Side-chain swaps in a nanobody against an Actinoplanes anti-anti-sigma factor

The starting design is a nanobody that sits against helices and neighbouring loops of an anti-anti-sigma factor from Actinoplanes, using both its CDR loops and its framework. All structures and binding effects here are model predictions, and experiments might show something different.

Target sequence, possibly a single domain: MTTLHVRGEVDLTNRDAFEAAIASRVDTGHDLAIDLSKLTFIDAGGLRALARAAARLEGQGRLLRLSGPSRHLRRLLVLVGLAHLMV

Starting nanobody: QVQLQESGGGLVQAGGSLRLSCAGSGRFSGIVAVAWFRQAPGKEREFVSSIIWSDGDTVYRDSVKGRFTIARDNAANAVYLQMNSLKPEDTAVYYCAAIDQRSLREYWGQGTQVTVSS

Numbering runs sequentially along each chain, not by an antibody scheme. The nanobody's framework residues Phe37, Phe47 and Trp108 cover the target's Leu79, Val80 and Gly81. CDR1 touches target Ala44, CDR2 reaches from target Val80 to Arg48 and Arg52, and CDR3 spans target Phe41, Asp43 and the helix running from His72 to Leu79. Each design below makes one swap in the baseline, meaning the best design up to that point.

Glu106Arg changes a CDR3 residue that forms a salt bridge with target Arg75 and rests against Leu79. The predicted affinity trails that of the baseline. No reliable pose emerges, plausibly because the swap replaces an attraction with two positive charges facing each other.

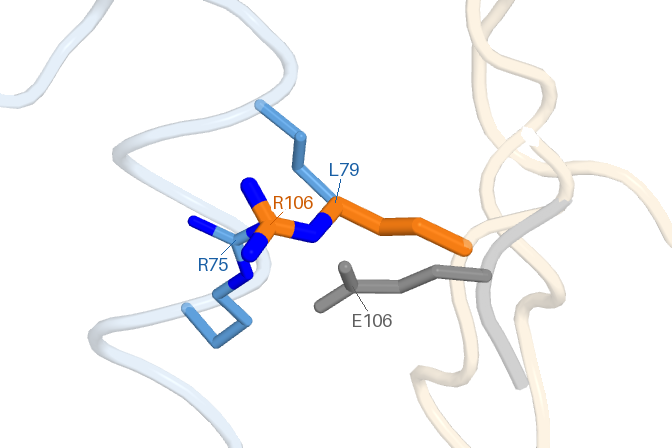
Glu106Arg laid onto the earlier pose near target Arg75 and Leu79, with the old side chain gray, the new one orange and target residues blue. Dashes in these pictures mark polar contacts in a single prediction; a bond that most other predictions lack is treated as absent in the text.

Ser50Tyr alters a CDR2 residue that touches target Val80 and hydrogen-bonds to its backbone. It would seem from the model that this leaves affinity lower. The variant has no dependable pose, and a likely cause is that an aromatic ring cannot fit where the small serine meets the target's main chain.

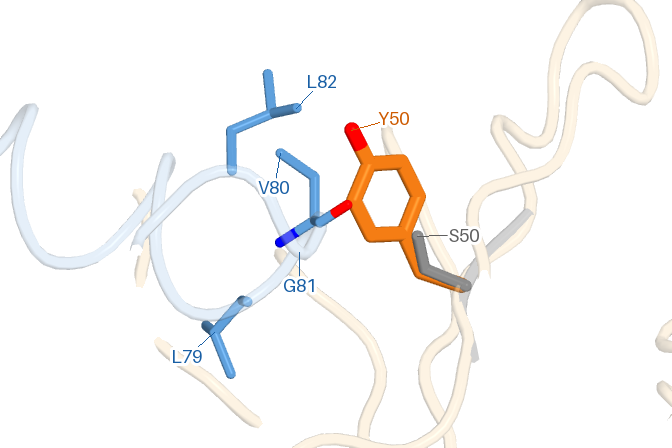
Ser50Tyr laid onto the earlier pose beside target Leu79, Val80, Gly81 and Leu82.

Asp100Glu lengthens a CDR3 side chain that has no lasting contact with the target. Set against the baseline, the variant's predicted binding is far superior. Glu100 makes no lasting contact either, and the nanobody's Asp57 loses its salt bridge to target Arg48, so the contacts do not explain the gain. This design becomes the baseline.

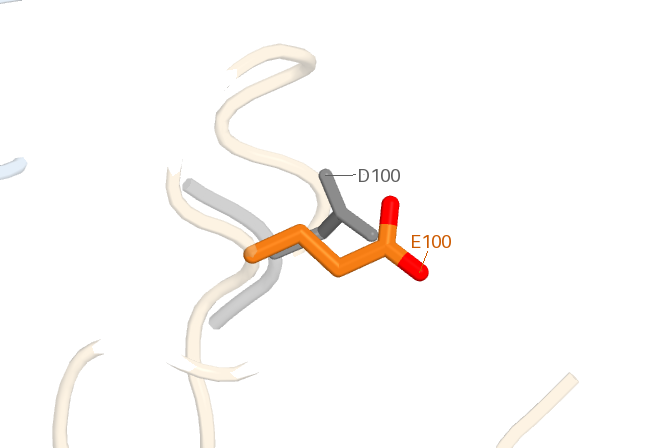
Asp100Glu, with no target residue close enough to be drawn.

Ser103Asp puts a charge on another CDR3 position that stays clear of the target. The computed affinity falls far short of the baseline's, and the model cannot settle on a pose. There is no lost contact at this position to blame, though the charge may disturb the shape of the loop.

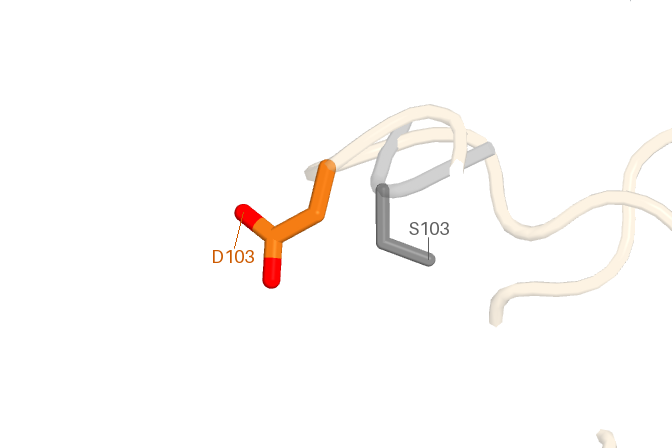
Ser103Asp, with no target residue near enough to appear.

Asp57Arg reverses the charge of a CDR2 residue that lies against target Arg48 and forms a salt bridge with target Arg52. This appears to leave predicted affinity much lower. Arg57 holds no steady contact, probably because the two target arginines repel it. The interface also slips: the nanobody's Phe47 moves from target Val80 and Gly81 to Val78, Ser50 switches its hydrogen bond to the backbone of target Leu79, and Val32 picks up target Leu76.

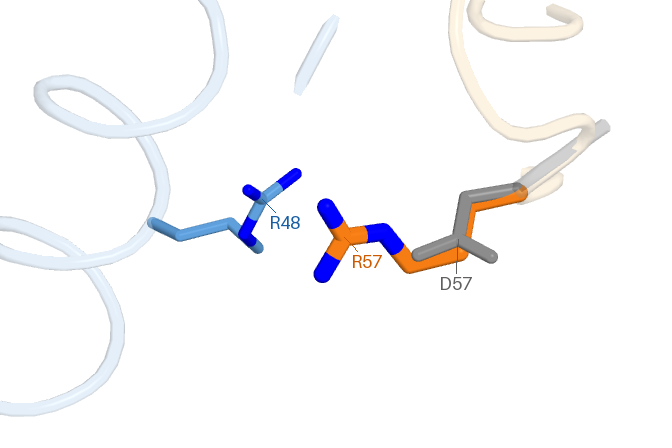
Asp57Arg near target Arg48, with the old nanobody laid onto the new pose.

Ser50Phe replaces the serine that hydrogen-bonds to the backbone of target Val80. Compared with the baseline, its modelled binding is far inferior. As with tyrosine, no credible pose is found. The ring probably crowds the site, and phenylalanine has no hydroxyl to keep the bond.

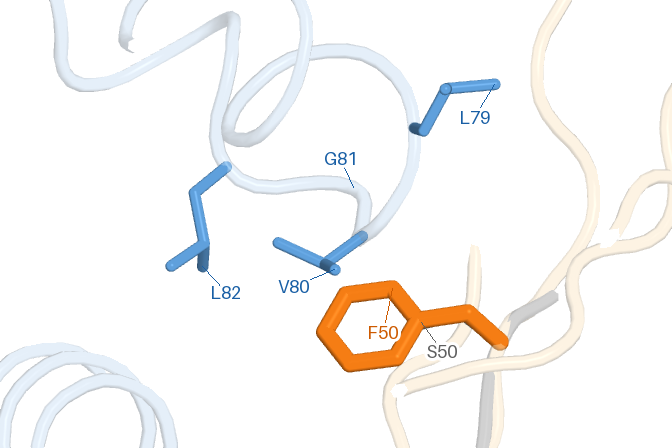
Ser50Phe laid onto the earlier pose beside target Leu79, Val80, Gly81 and Leu82.

Gln101Met changes a CDR3 residue that lies against target Phe41 and Asp43. The predicted affinity trails the baseline's by a wide margin. Met101 keeps the contact with Asp43 but loses Phe41. Methionine is similar in length to glutamine, which suggests that the polar amide is what suits this loop of the target.

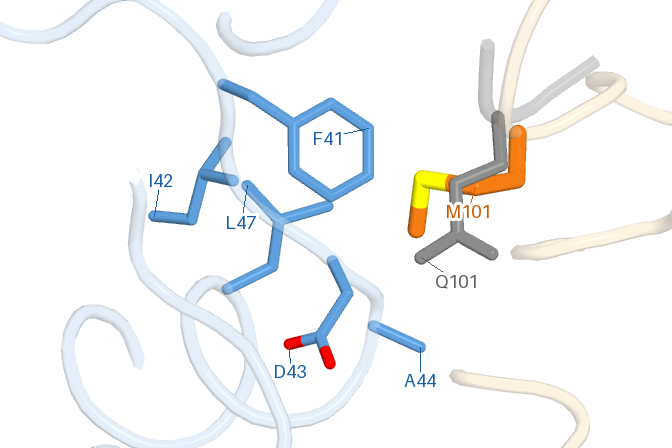
Gln101Met beside target Phe41, Ile42, Asp43, Ala44 and Leu47.

Asp57Thr removes the charge from the CDR2 residue that touches target Arg48 and pairs with target Arg52. The model indicates that this leaves affinity much higher. Thr57 still rests on Arg48, with no salt bridge. A negative charge therefore seems unnecessary here, and a small neutral group may fit against the arginine at less cost in shed water, without the repulsion that Arg57 would meet. The swap joins Glu100 in the baseline.

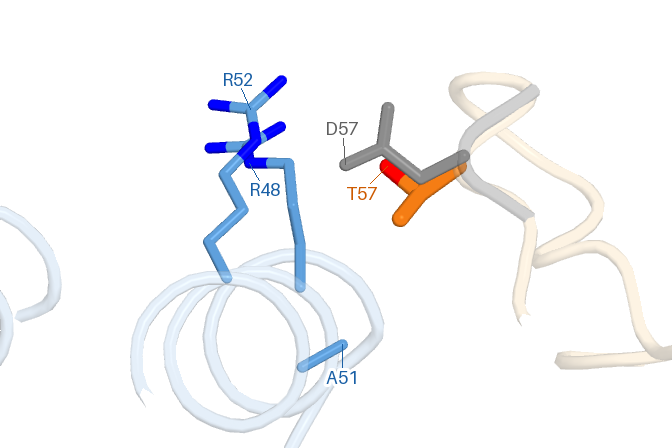
Asp57Thr beside target Arg48, Ala51 and Arg52.

Glu106Asp shortens the CDR3 acid that pairs with target Arg75 and touches Leu79. Against the baseline, its predicted binding proves far inferior. Asp106 keeps both interactions, but the nanobody's Phe37 loses target Val78 and Ile99 loses target Leu76, while Val59 gains target Leu82. The shorter acid may hold its salt bridge only by pulling the nanobody away from its best hydrophobic fit.

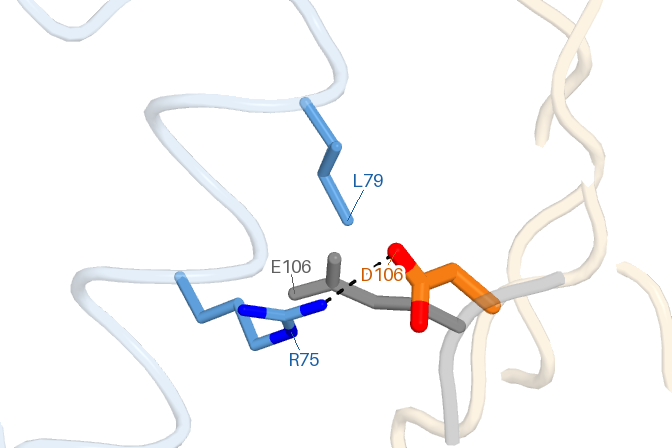
Glu106Asp beside target Arg75 and Leu79.

Ile99Tyr enlarges a CDR3 residue that sits on target Leu76 and Leu79. The computed affinity is below that of the baseline. Tyr99 keeps both leucines and hydrogen-bonds to the backbone of target His72, while the nanobody's Gln101 bonds to the backbone of target Ile42 and Ala35 meets target Leu79. However, Gln101, Leu104 and Glu106 lose their packing on target Asp43, Leu76 and Leu79, respectively. The ring seems to win its contacts at its neighbours' expense.

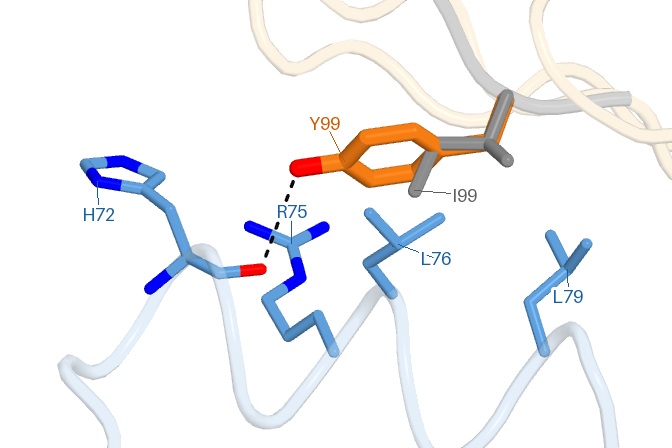
Ile99Tyr beside target His72, Arg75, Leu76 and Leu79.

Ala35Asp adds a charge at a CDR1 position that only grazes target Leu79. It would seem that predicted affinity stays about where it was. The pose changes, however, and Asp35 lies against target Phe41. The tie thus reflects a different arrangement and does not show that the original one tolerates an acid here. The baseline keeps Ala35.

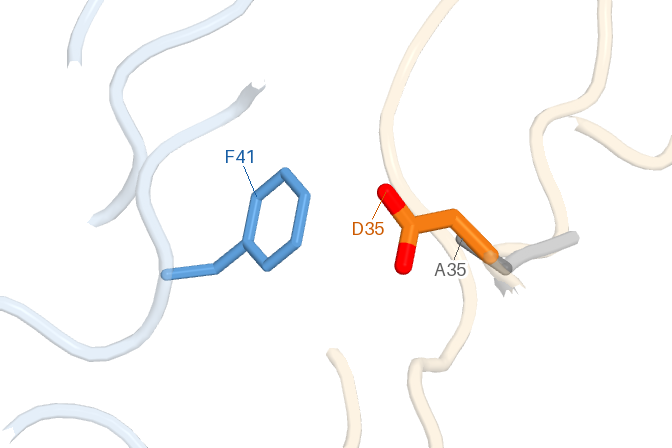
Ala35Asp near target Phe41, with the old nanobody laid onto the new pose.

Val59Thr gives a hydroxyl to a CDR2 residue that rests on target Gly81. Its modelled binding is essentially indistinguishable from the baseline's. Thr59 hydrogen-bonds to the backbone of target Val80 instead, apparently an even trade between side chains of similar shape. Val59 stays.

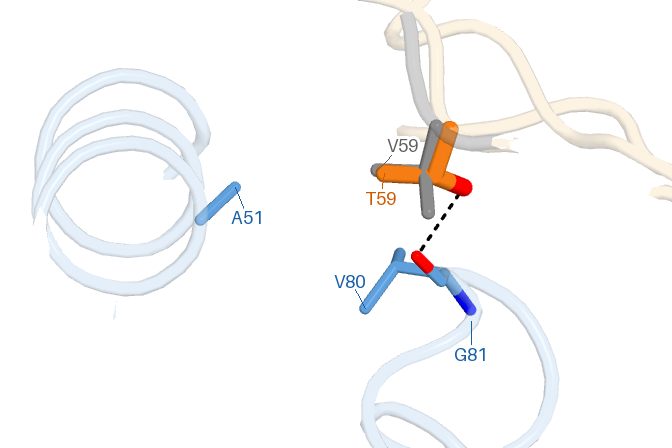
Val59Thr beside target Ala51, Val80 and Gly81.

Glu106Asn replaces the CDR3 partner of target Arg75 and Leu79 with a shorter, neutral amide. The expected affinity lags far behind the baseline's. Asn106 only brushes those residues, and the nanobody's Phe37, Ile52 and Ile99 lose target Val78, Leu47 and Leu76, respectively. New contacts from Val32, Asp55 and Val59 do not make up for this. Together with the arginine and aspartate results, this suggests that the position needs both glutamate's charge and its reach.

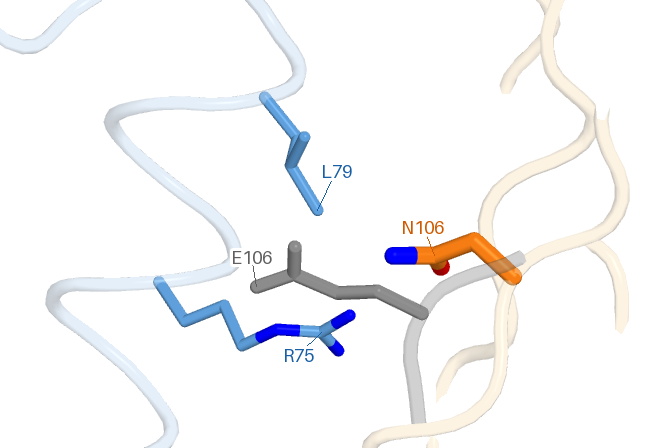
Glu106Asn beside target Arg75 and Leu79.

Ser54Val makes a CDR2 residue hydrophobic where it has only glancing contact with target Ala44. In the model, this leaves affinity lower. Val54 packs against Ala44, and the nanobody's Asp55 and Trp108 gain contact with target Arg48 and Leu79, so the contacts do not account for the decline. A branched side chain may suit this part of the loop less well than serine.

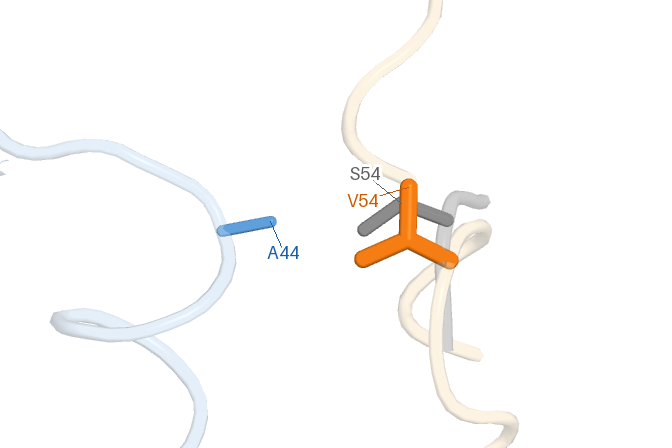
Ser54Val beside target Ala44.

Gln101Lys changes the CDR3 glutamine that touches target Phe41 and Asp43 and, in this baseline, hydrogen-bonds to the backbone of Ala44. Set against the baseline, its predicted binding is far inferior. Although target Asp43 might seem a natural partner, Lys101 makes no lasting contact, and the nanobody's Phe37 and Ile99 lose target Val78 and Leu76. As with methionine, the missing amide is a likely cause.

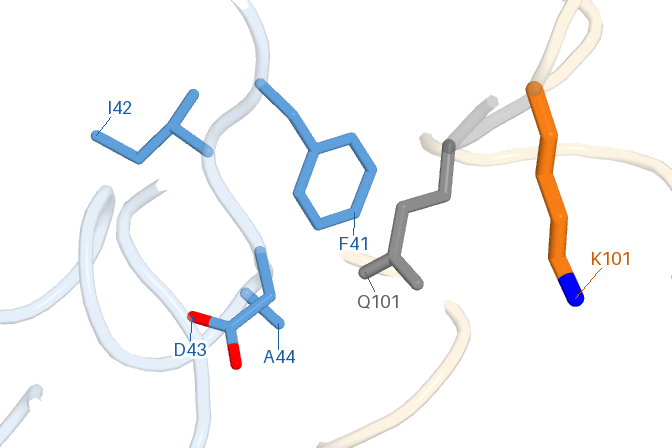
Gln101Lys beside target Phe41, Ile42, Asp43 and Ala44.

Ile52Thr shrinks a CDR2 residue that lies across target Ala44, Leu47 and Arg48. The predicted affinity roughly equals that of the baseline. Thr52 retains only Ala44, which suggests that isoleucine's further reach adds little. Ile52 remains in the baseline.

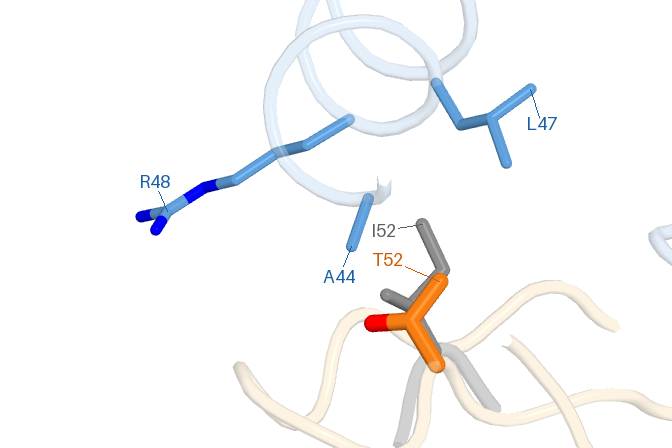
Ile52Thr beside target Ala44, Leu47 and Arg48.

Ala33Val enlarges a CDR1 residue that just reaches target Val80. It would seem from the prediction that this leaves affinity higher. Val33 packs against Val80, and the nanobody's Ile99 gains contact with target Arg75. The added methyl groups probably fill spare room on this hydrophobic patch without displacing their neighbours. The swap is carried forward.

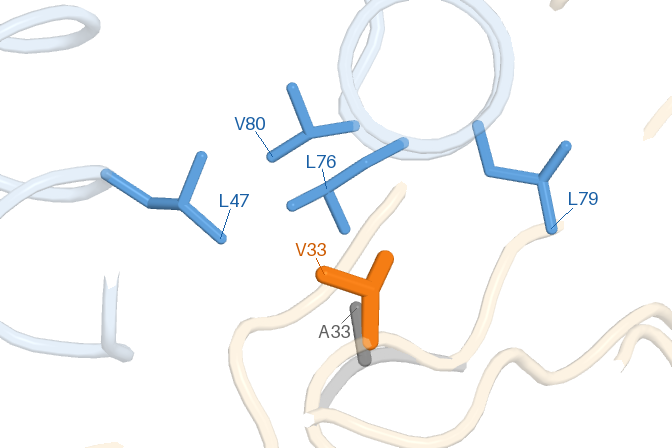
Ala33Val beside target Leu47, Leu76, Leu79 and Val80.

Ser50Phe, now in a baseline that includes Thr57 and Val33, again replaces the serine that touches target Val80 and bonds to its backbone. The variant's computed binding is far inferior to the baseline's. Once more there is no reliable pose, so the intervening swaps do not appear to have made room for a ring.

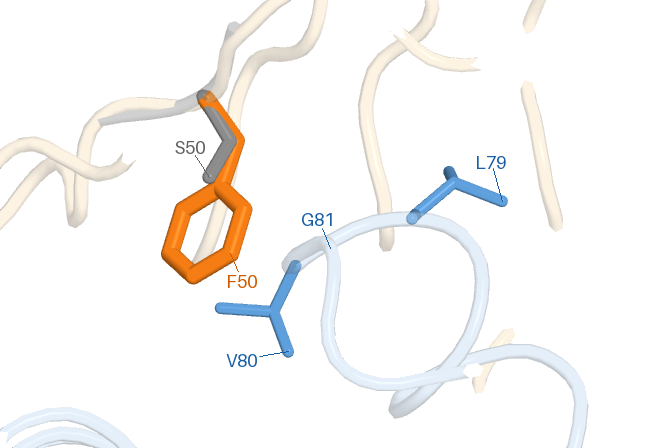
Ser50Phe laid onto the earlier pose beside target Leu79, Val80 and Gly81.

The best design overall carries Ala33Val, Asp57Thr and Asp100Glu. Its predicted binding is far better than that of the starting design, and its interface is modelled with confidence.

Final nanobody: QVQLQESGGGLVQAGGSLRLSCAGSGRFSGIVVVAWFRQAPGKEREFVSSIIWSDGTTVYRDSVKGRFTIARDNAANAVYLQMNSLKPEDTAVYYCAAIEQRSLREYWGQGTQVTVSS

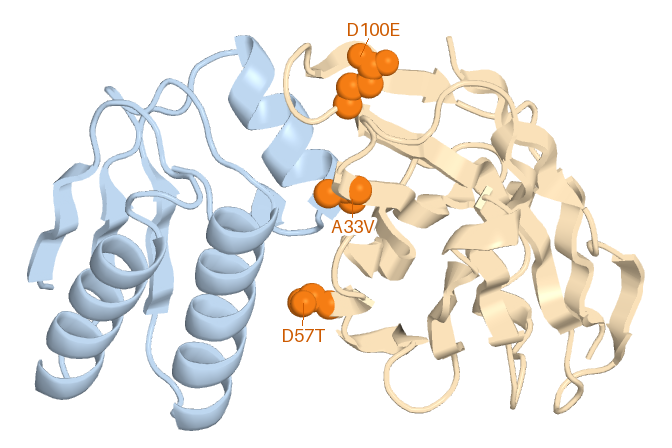
The whole final complex, with the target pale blue, the nanobody pale orange and the side chains that differ from the start as orange spheres.

For this target, the predictions favor close hydrophobic cover of its Leu76, Val78, Leu79 and Val80, supplied by the nanobody's Val33, Phe37, Phe47, Ile99 and Leu104. They also favor well-fitted polar side chains around that patch: a small serine at 50 for the backbone of target Val80, glutamine at 101 for target Phe41, Asp43 and Ala44, and a full-length glutamate at 106 for target Arg75. At target Arg48, neutral threonine is preferred at nanobody position 57, while Asp55 supplies a salt bridge. Glutamate is favored over aspartate at 100, for reasons the contacts do not reveal, and positions 52 and 59 accept threonine with little change.

The predictions argue against aromatic rings at nanobody positions 50 and 99, positive charges at 57, 101 and 106, shorter side chains at 106, methionine at 101, aspartate at 103 and valine at 54. The nanobody's Asp62 sits near the like charge of target Glu58, but no design tests whether that matters. Added contacts alone are a poor guide here, and a swap is best judged by whether it also preserves the packing around it.